# Exploring a minibinder for a winged helix-turn-helix protein

The target is a winged helix-turn-helix domain-containing protein from Eubacteriales.

Target sequence: MNKVEVKAYLDNVEVLLTAGEYKLLLSLMENKNRAMTRTKLLEMLWDVDGNFVNDNTLTVTIKRLREKLKNPPCIKTLRGIGYRMEDS

Starting binder: MSEAEKRRVREIARRFAEGGEKYPIPEIVEKAVAYAVVEHIRKHGRAPSSREFRRISRIIESIVERTVRRMRARAAHQ

Folding the sequences together gives this model.
């Protein structure tokens, strides 16, 4: 299982990302400075593992991604829309 | 990328190449790129630019491919 192996192999690294967190990060980076709707993000993220995906999973995944990045100012919540990552 | 970050990427590659599990190299590259992007955002508070991301990805792909192939070649001779 990649989640456990990733954490174990980076024993002094505070963070590695789950597959969902990684896809979310890349999706935001590929579209940096642009609003990404929740619907678009759900479409992009969840065929990776074949798991059922819903809005709550996206919210939790964003929260975990932010925590692993030490709550950076560059990830914005756009209420009623989704999220935006900024490179400035 | 710093030499310390490159050493950490080699360690990531080694650990996924050890232990008998057969991760495809692209999957190992993904994990190592995630490490480097996380460190970049923690350090700078912003996403890497497109140029920075391409450079990070190319360096990591090279390191991971070399490391994993060397490890798997050694294991085949034991």
């Amino acid at each position: 299982m990649n989640k456990v192996e990733v954490k174990a192999y980076l024993d002094n690294v505070e963070v590695l990302l789950t597959a969902g967190e990684y896809k979310l990060l890349l999706s935001l980076m590929e579209n940096k400075n642009r609003a990404m709707t929740r619907t678009k993000l759900l479409e992009m993220l969840w065929d990776v593992d074949g798991n059922f995906v819903n809005d709550n999973t996206l919210t939790v995944t964003i929260k975990r991604l932010r925590e692993k990045l030490k709550n950076p100012p560059c990830i914005k919540t756009l209420r009623g829309i989704g999220y935006r990552m900024e490179d400035s | 990328m710093s030499e310390a970050e490159k050493r950490r990427v080699r360690e990531i590659a080694r650990r996924f190449a050890e232990g008998g599990e057969k991760y495809p190299i692209p999957e190992i590259v993904e994990k190592a790129v995630a490490y480097a992007v996380v460190e970049h955002i923690r350090k700078h508070g912003r996403a890497p630019s497109s140029r920075e991301f391409r450079r990070i990805s190319r360096i990591i792909e090279s390191i991971v491919e070399r490391t994993v192939r060397r490890m798997r070649a050694r294991a085949a001779h034991q």

Every structure and binding outcome here is a prediction from modeling the two proteins together, not a measurement.

## 1. What do V38N and A47F do together?

With V38N and A47F, the design is far less likely to bind, by the model. In the starting binder, our first reference, V38 on helix 2 rests against target L17 and L69. Loop residue A47 touches target M85 and D87 and shares a backbone hydrogen bond with E86.

The variant cannot be placed reliably on the target. A polar amide between leucines or a bulky ring in the loop could each be responsible.

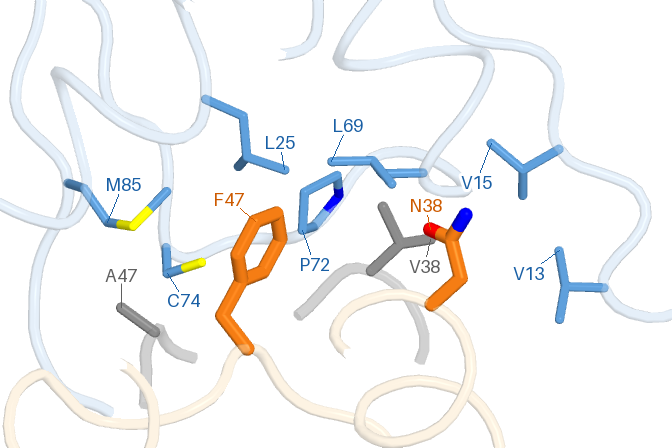
V38N and A47F near target L69, P72 and M85, with old side chains in gray, new ones in orange and target residues in blue. These views use one predicted model apiece and draw its polar contacts as dashes; the text follows the consensus of the predictions, so the two can differ.

## 2. How does E30S fare with F53M?

The pair E30S and F53M is predicted to be neutral, so the reference stays. Binder E30, on helix 2, lies against target Y22, which the shorter serine only grazes. On helix 3, methionine takes over phenylalanine's hydrophobic contact with target M29. Some contacts disappear elsewhere, including the hydrogen bond from binder A47 to target E86, at no evident cost.

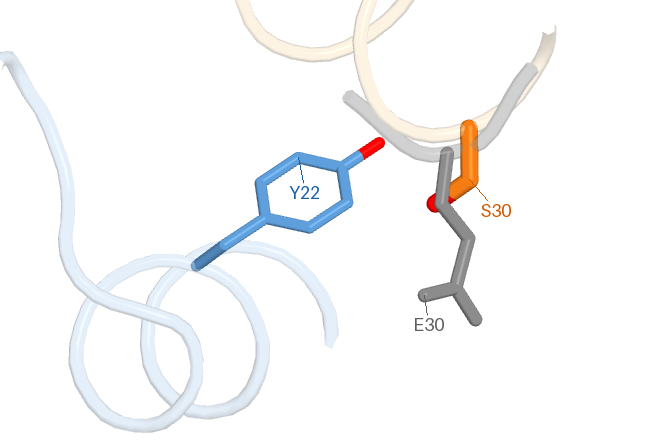
E30S beside target Y22.

## 3. What happens with a charge at position 47?

A47D has a strongly negative predicted effect. Alanine's contacts with target M85, E86 and D87 give way to an uncertain binding arrangement. Aspartate would bring a negative charge close to acidic side chains and a methionine, so repulsion and the cost of shedding water are plausible causes.

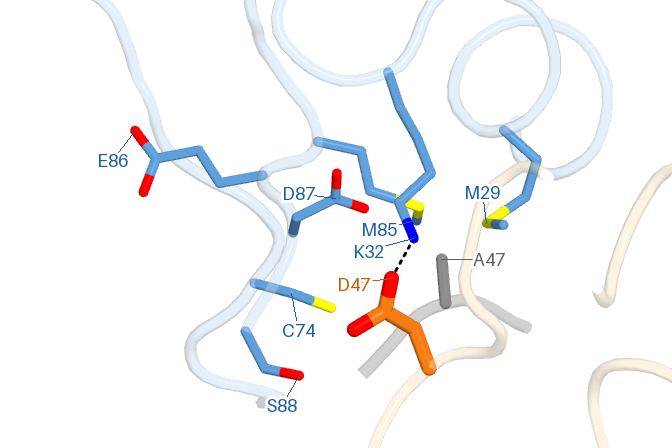
A47D with target M85, E86 and D87.

## 4. What comes of pairing F16L with I41E?

The variant carrying F16L and I41E ranks far worse. Binder F16, on helix 1, has no consistent target contact, whereas I41 on helix 2 nestles among target L69, P72 and M85. The model finds no dependable complex after the change. A carboxylate in that hydrophobic patch is the likelier culprit, though this pair alone cannot establish it.

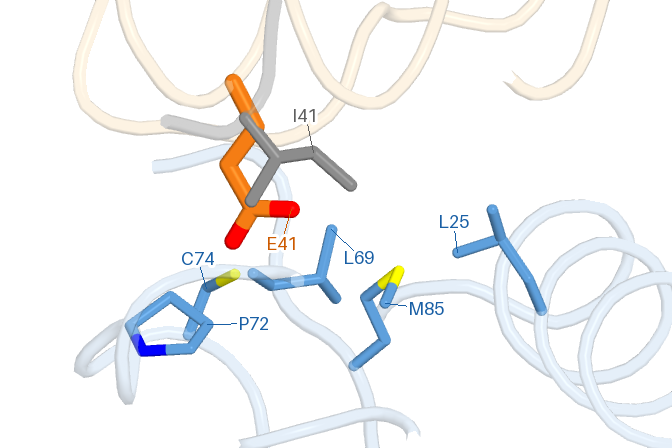
I41E, with the variant overlaid on the reference pose, among target L69, P72 and M85.

## 5. What does F16L do alone?

By itself, F16L ranks about level with the reference and is not kept. Neither phenylalanine nor leucine holds a steady contact with the target. This points to I41E as the source of the previous drop.

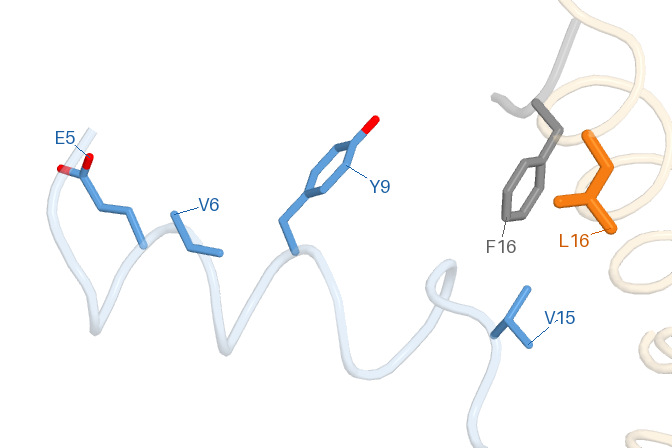
F16L with target V6, Y9 and V15.

## 6. Can isoleucine stand in for F53?

F53I is predicted to be neutral, leaving the reference unchanged. The phenylalanine ring leans on target M29, while isoleucine hardly reaches it. Other contacts fade too, including binder V37 against target L25. Close packing from position 53 appears dispensable in this design.

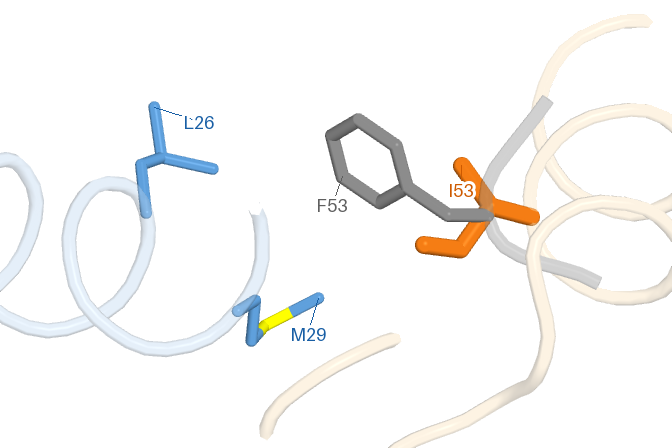
F53I beside target L26 and M29.

## 7. How do asparagines fare at positions 30 and 41?

Together, E30N and I41N are predicted to be strongly deleterious. The original residues meet target Y22 and the L69, P72 and M85 patch, respectively, but the variant has no trustworthy placement. Since position 30 has already tolerated serine, losing the hydrophobic side chain at 41 is the more probable cause.

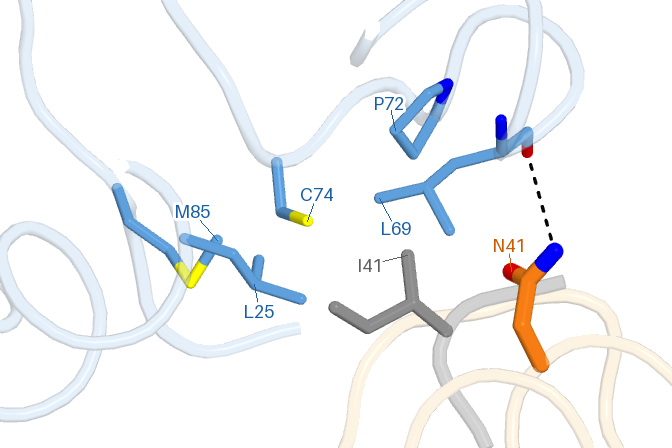
I41N among target L69, P72 and M85.

## 8. Are leucine and isoleucine interchangeable at 41?

I41L ranks worse, though less severely than the variants with polar residues here. Leucine keeps the contact with target P72 but loses L69 and M85, and neighboring binder R42 stops packing against target L69 and K70. New contacts, including a salt bridge from binder K31 to target E14, do not compensate.

The two side chains have the same size and differ in where they branch, which suggests that this patch selects for shape as well as hydrophobicity.

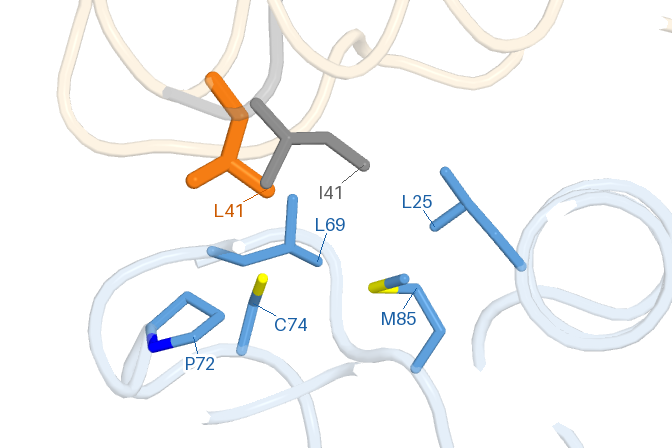
I41L with target L25, L69, P72 and M85.

## 9. What follows from A47L with S50I?

Combining A47L and S50I makes binding much less likely, by the model, and no clear pose emerges. Leucine may crowd the space alanine occupies beside target M85 and D87. On helix 3, isoleucine lacks the hydroxyl of S50, a residue that hydrogen-bonds to target K32. Either mutation could contribute.

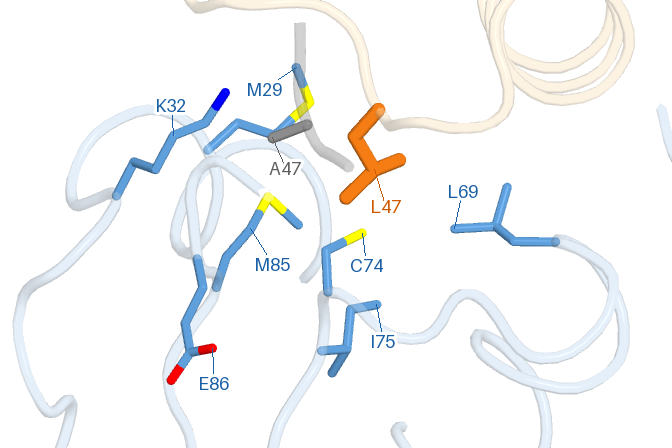
A47L near target K32, C74 and M85.

## 10. And A47L with E30D?

The predicted effect of E30D plus A47L is strongly negative. The complex is too uncertain to show what replaces the old contacts with target Y22 and M85 through D87. E30D preserves the charge at a position that has tolerated change, so suspicion falls on A47L, shared with the previous variant.

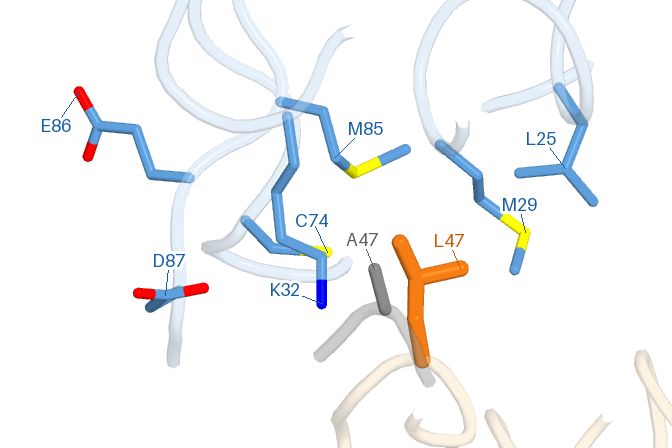
A47L with target M29, M85, E86 and D87.

## 11. Where does K31F with A47N rank?

K31F with A47N ranks far below the reference. Binder K31, on helix 2, has no lasting target contact to lose, while A47 sits against target M85 and D87. The variant yields no reliable pose. Asparagine resembles aspartate in shape and may suit the site just as poorly, although K31F cannot be ruled out.

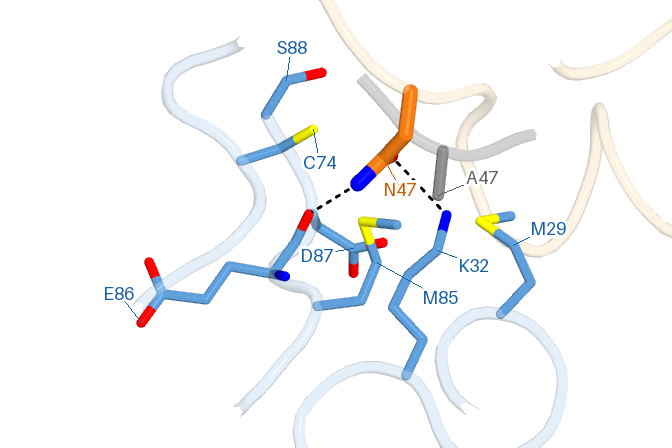
A47N near target C74, M85 and D87.

## 12. What does proline do at position 47?

A47P is predicted to be beneficial, and this variant becomes the reference. Proline retains alanine's packing against target M85 and D87 and adds K32 and C74. The backbone hydrogen bond to target E86 goes, as does the bond from binder S50 to target K32.

Proline's compact, nonpolar ring may fill a space that longer or polar side chains fit badly. It also restricts the backbone, which could hold the loop in a suitable shape.

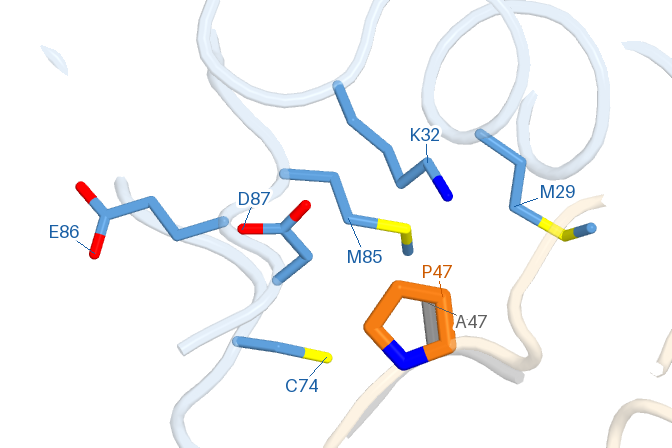
A47P among target K32, C74, M85 and D87.

## 13. What is the effect of V33R and S57K?

Adding V33R and S57K makes the design more likely to bind, by the model, and both are carried into the new reference. On helix 3, S57 has no regular partner, but lysine forms a salt bridge with target E30. On helix 2, V33 merely brushes target Y22, and arginine similarly skims L26.

The binder also shifts, bringing its R15, E30 and K31 against target Y9, L26 and Y22, respectively. The salt bridge is an appealing explanation, but neither mutation is tested alone.

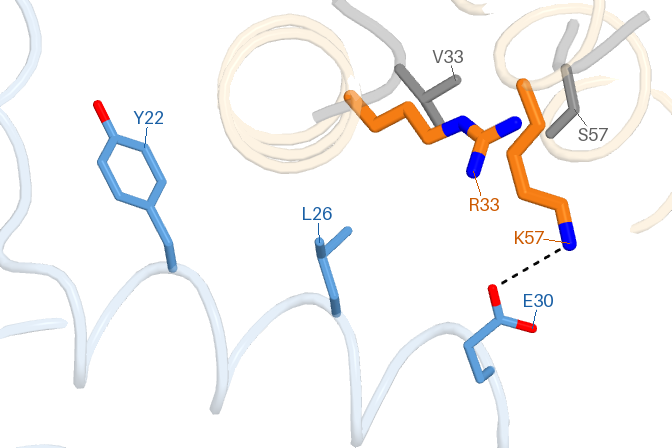
V33R and S57K with target Y22, L26 and E30.

## 14. Does a hydroxyl on F53 matter?

F53Y leaves the ranking essentially unchanged and is not adopted. Tyrosine keeps the ring's contacts with target M29 and E30 and adds a hydrogen bond to that glutamate, while the pose shifts. The new bond may do little more than replace bonds to water.

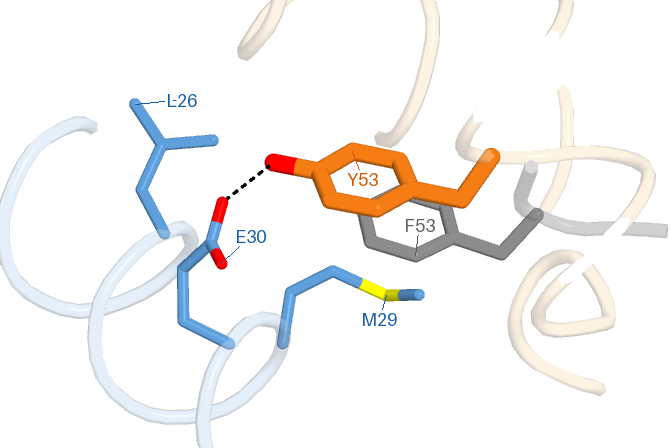
F53Y beside target M29 and E30.

## 15. What if P48 becomes glycine?

P48G is predicted to be highly deleterious. This loop position keeps its backbone hydrogen bond to target K32, but glycine has no side chain to replace proline against target M29. The salt bridge from binder K57 to target E30 also disappears. Lost packing and a floppier loop probably both contribute.

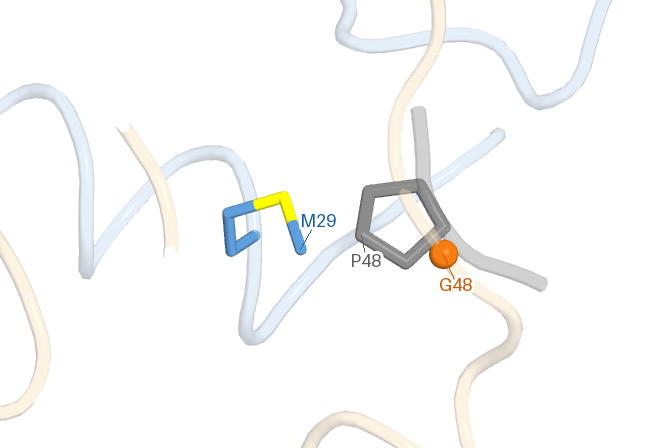
P48G beside target M29.

## 16. What does reversing the charge of binder E30 do?

E30K has a neutral predicted effect, and the reference stands. Binder E30 now touches target K23 and L26, forming a salt bridge with K23, while lysine keeps only the L26 contact. That bridge seems to add little, as is common for charge pairs exposed to water.

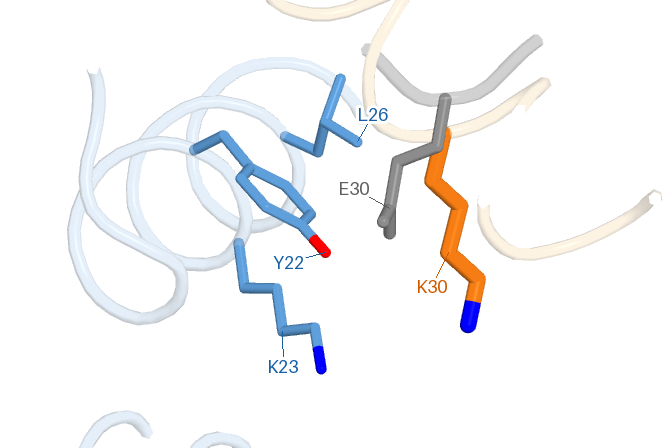
Binder E30K with target Y22, K23 and L26.

## 17. How does isoleucine fare at position 31?

With K31I, the design is about as likely to bind as the reference, by the model, so lysine stays. Isoleucine preserves lysine's contact with target Y22 and adds V6, while binder F53 loses touch with target E30. The extra hydrophobic contact brings no clear net gain.

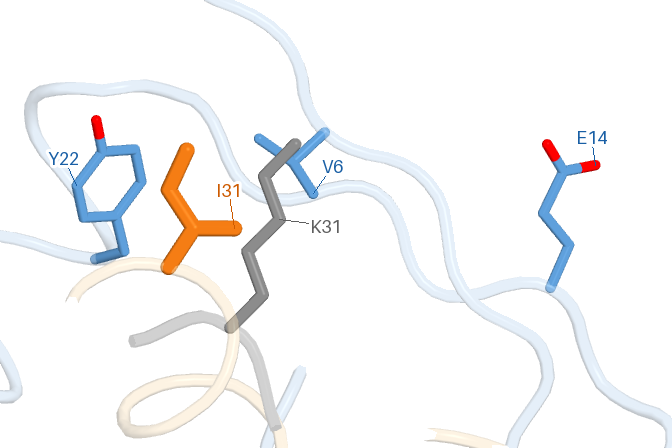
K31I near target V6, E14 and Y22.

## What does this target want from a binder?

The best design carries V33R, A47P and S57K, and its predicted binding ranks far better than that of the starting binder.

Final sequence: MSEAEKRRVREIARRFAEGGEKYPIPEIVEKARAYAVVEHIRKHGRPPSSREFRRIKRIIESIVERTVRRMRARAAHQ

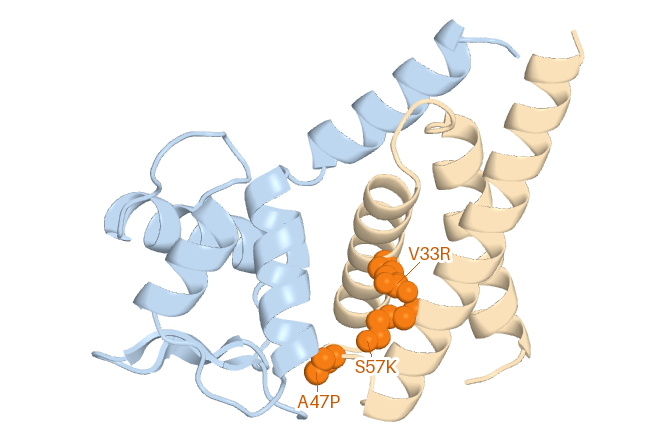
The final complex, with the target in pale blue, the binder in pale orange and side chains that differ from the start as orange spheres.

The predictions favor a hydrophobic face on binder helix 2, where A34, V37, V38 and I41 cover target L17, Y22, L25, L26, M29, L69 and P72. The evidence is clearest at 41: isoleucine outranks even leucine, and both variants with polar replacements rank far worse. V38 is changed only alongside another mutation, and A34 and V37 are untested.

In the binder's loop, the model prefers prolines at 47 and 48, which together meet target M29, K32, C74 and M85 through D87. Avoid aspartate at 47 and glycine at 48. Phenylalanine, leucine and asparagine at 47 also look unfavorable, though they appear only in paired mutations.

Around this core, the predictions favor R33 and K57 as a pair, with the lysine facing target E30. Binder positions 16, 30, 31 and 53 accept some substitutions with little predicted change. An added contact there counts for less than keeping the helix face hydrophobic and the loop compact and closely fitted.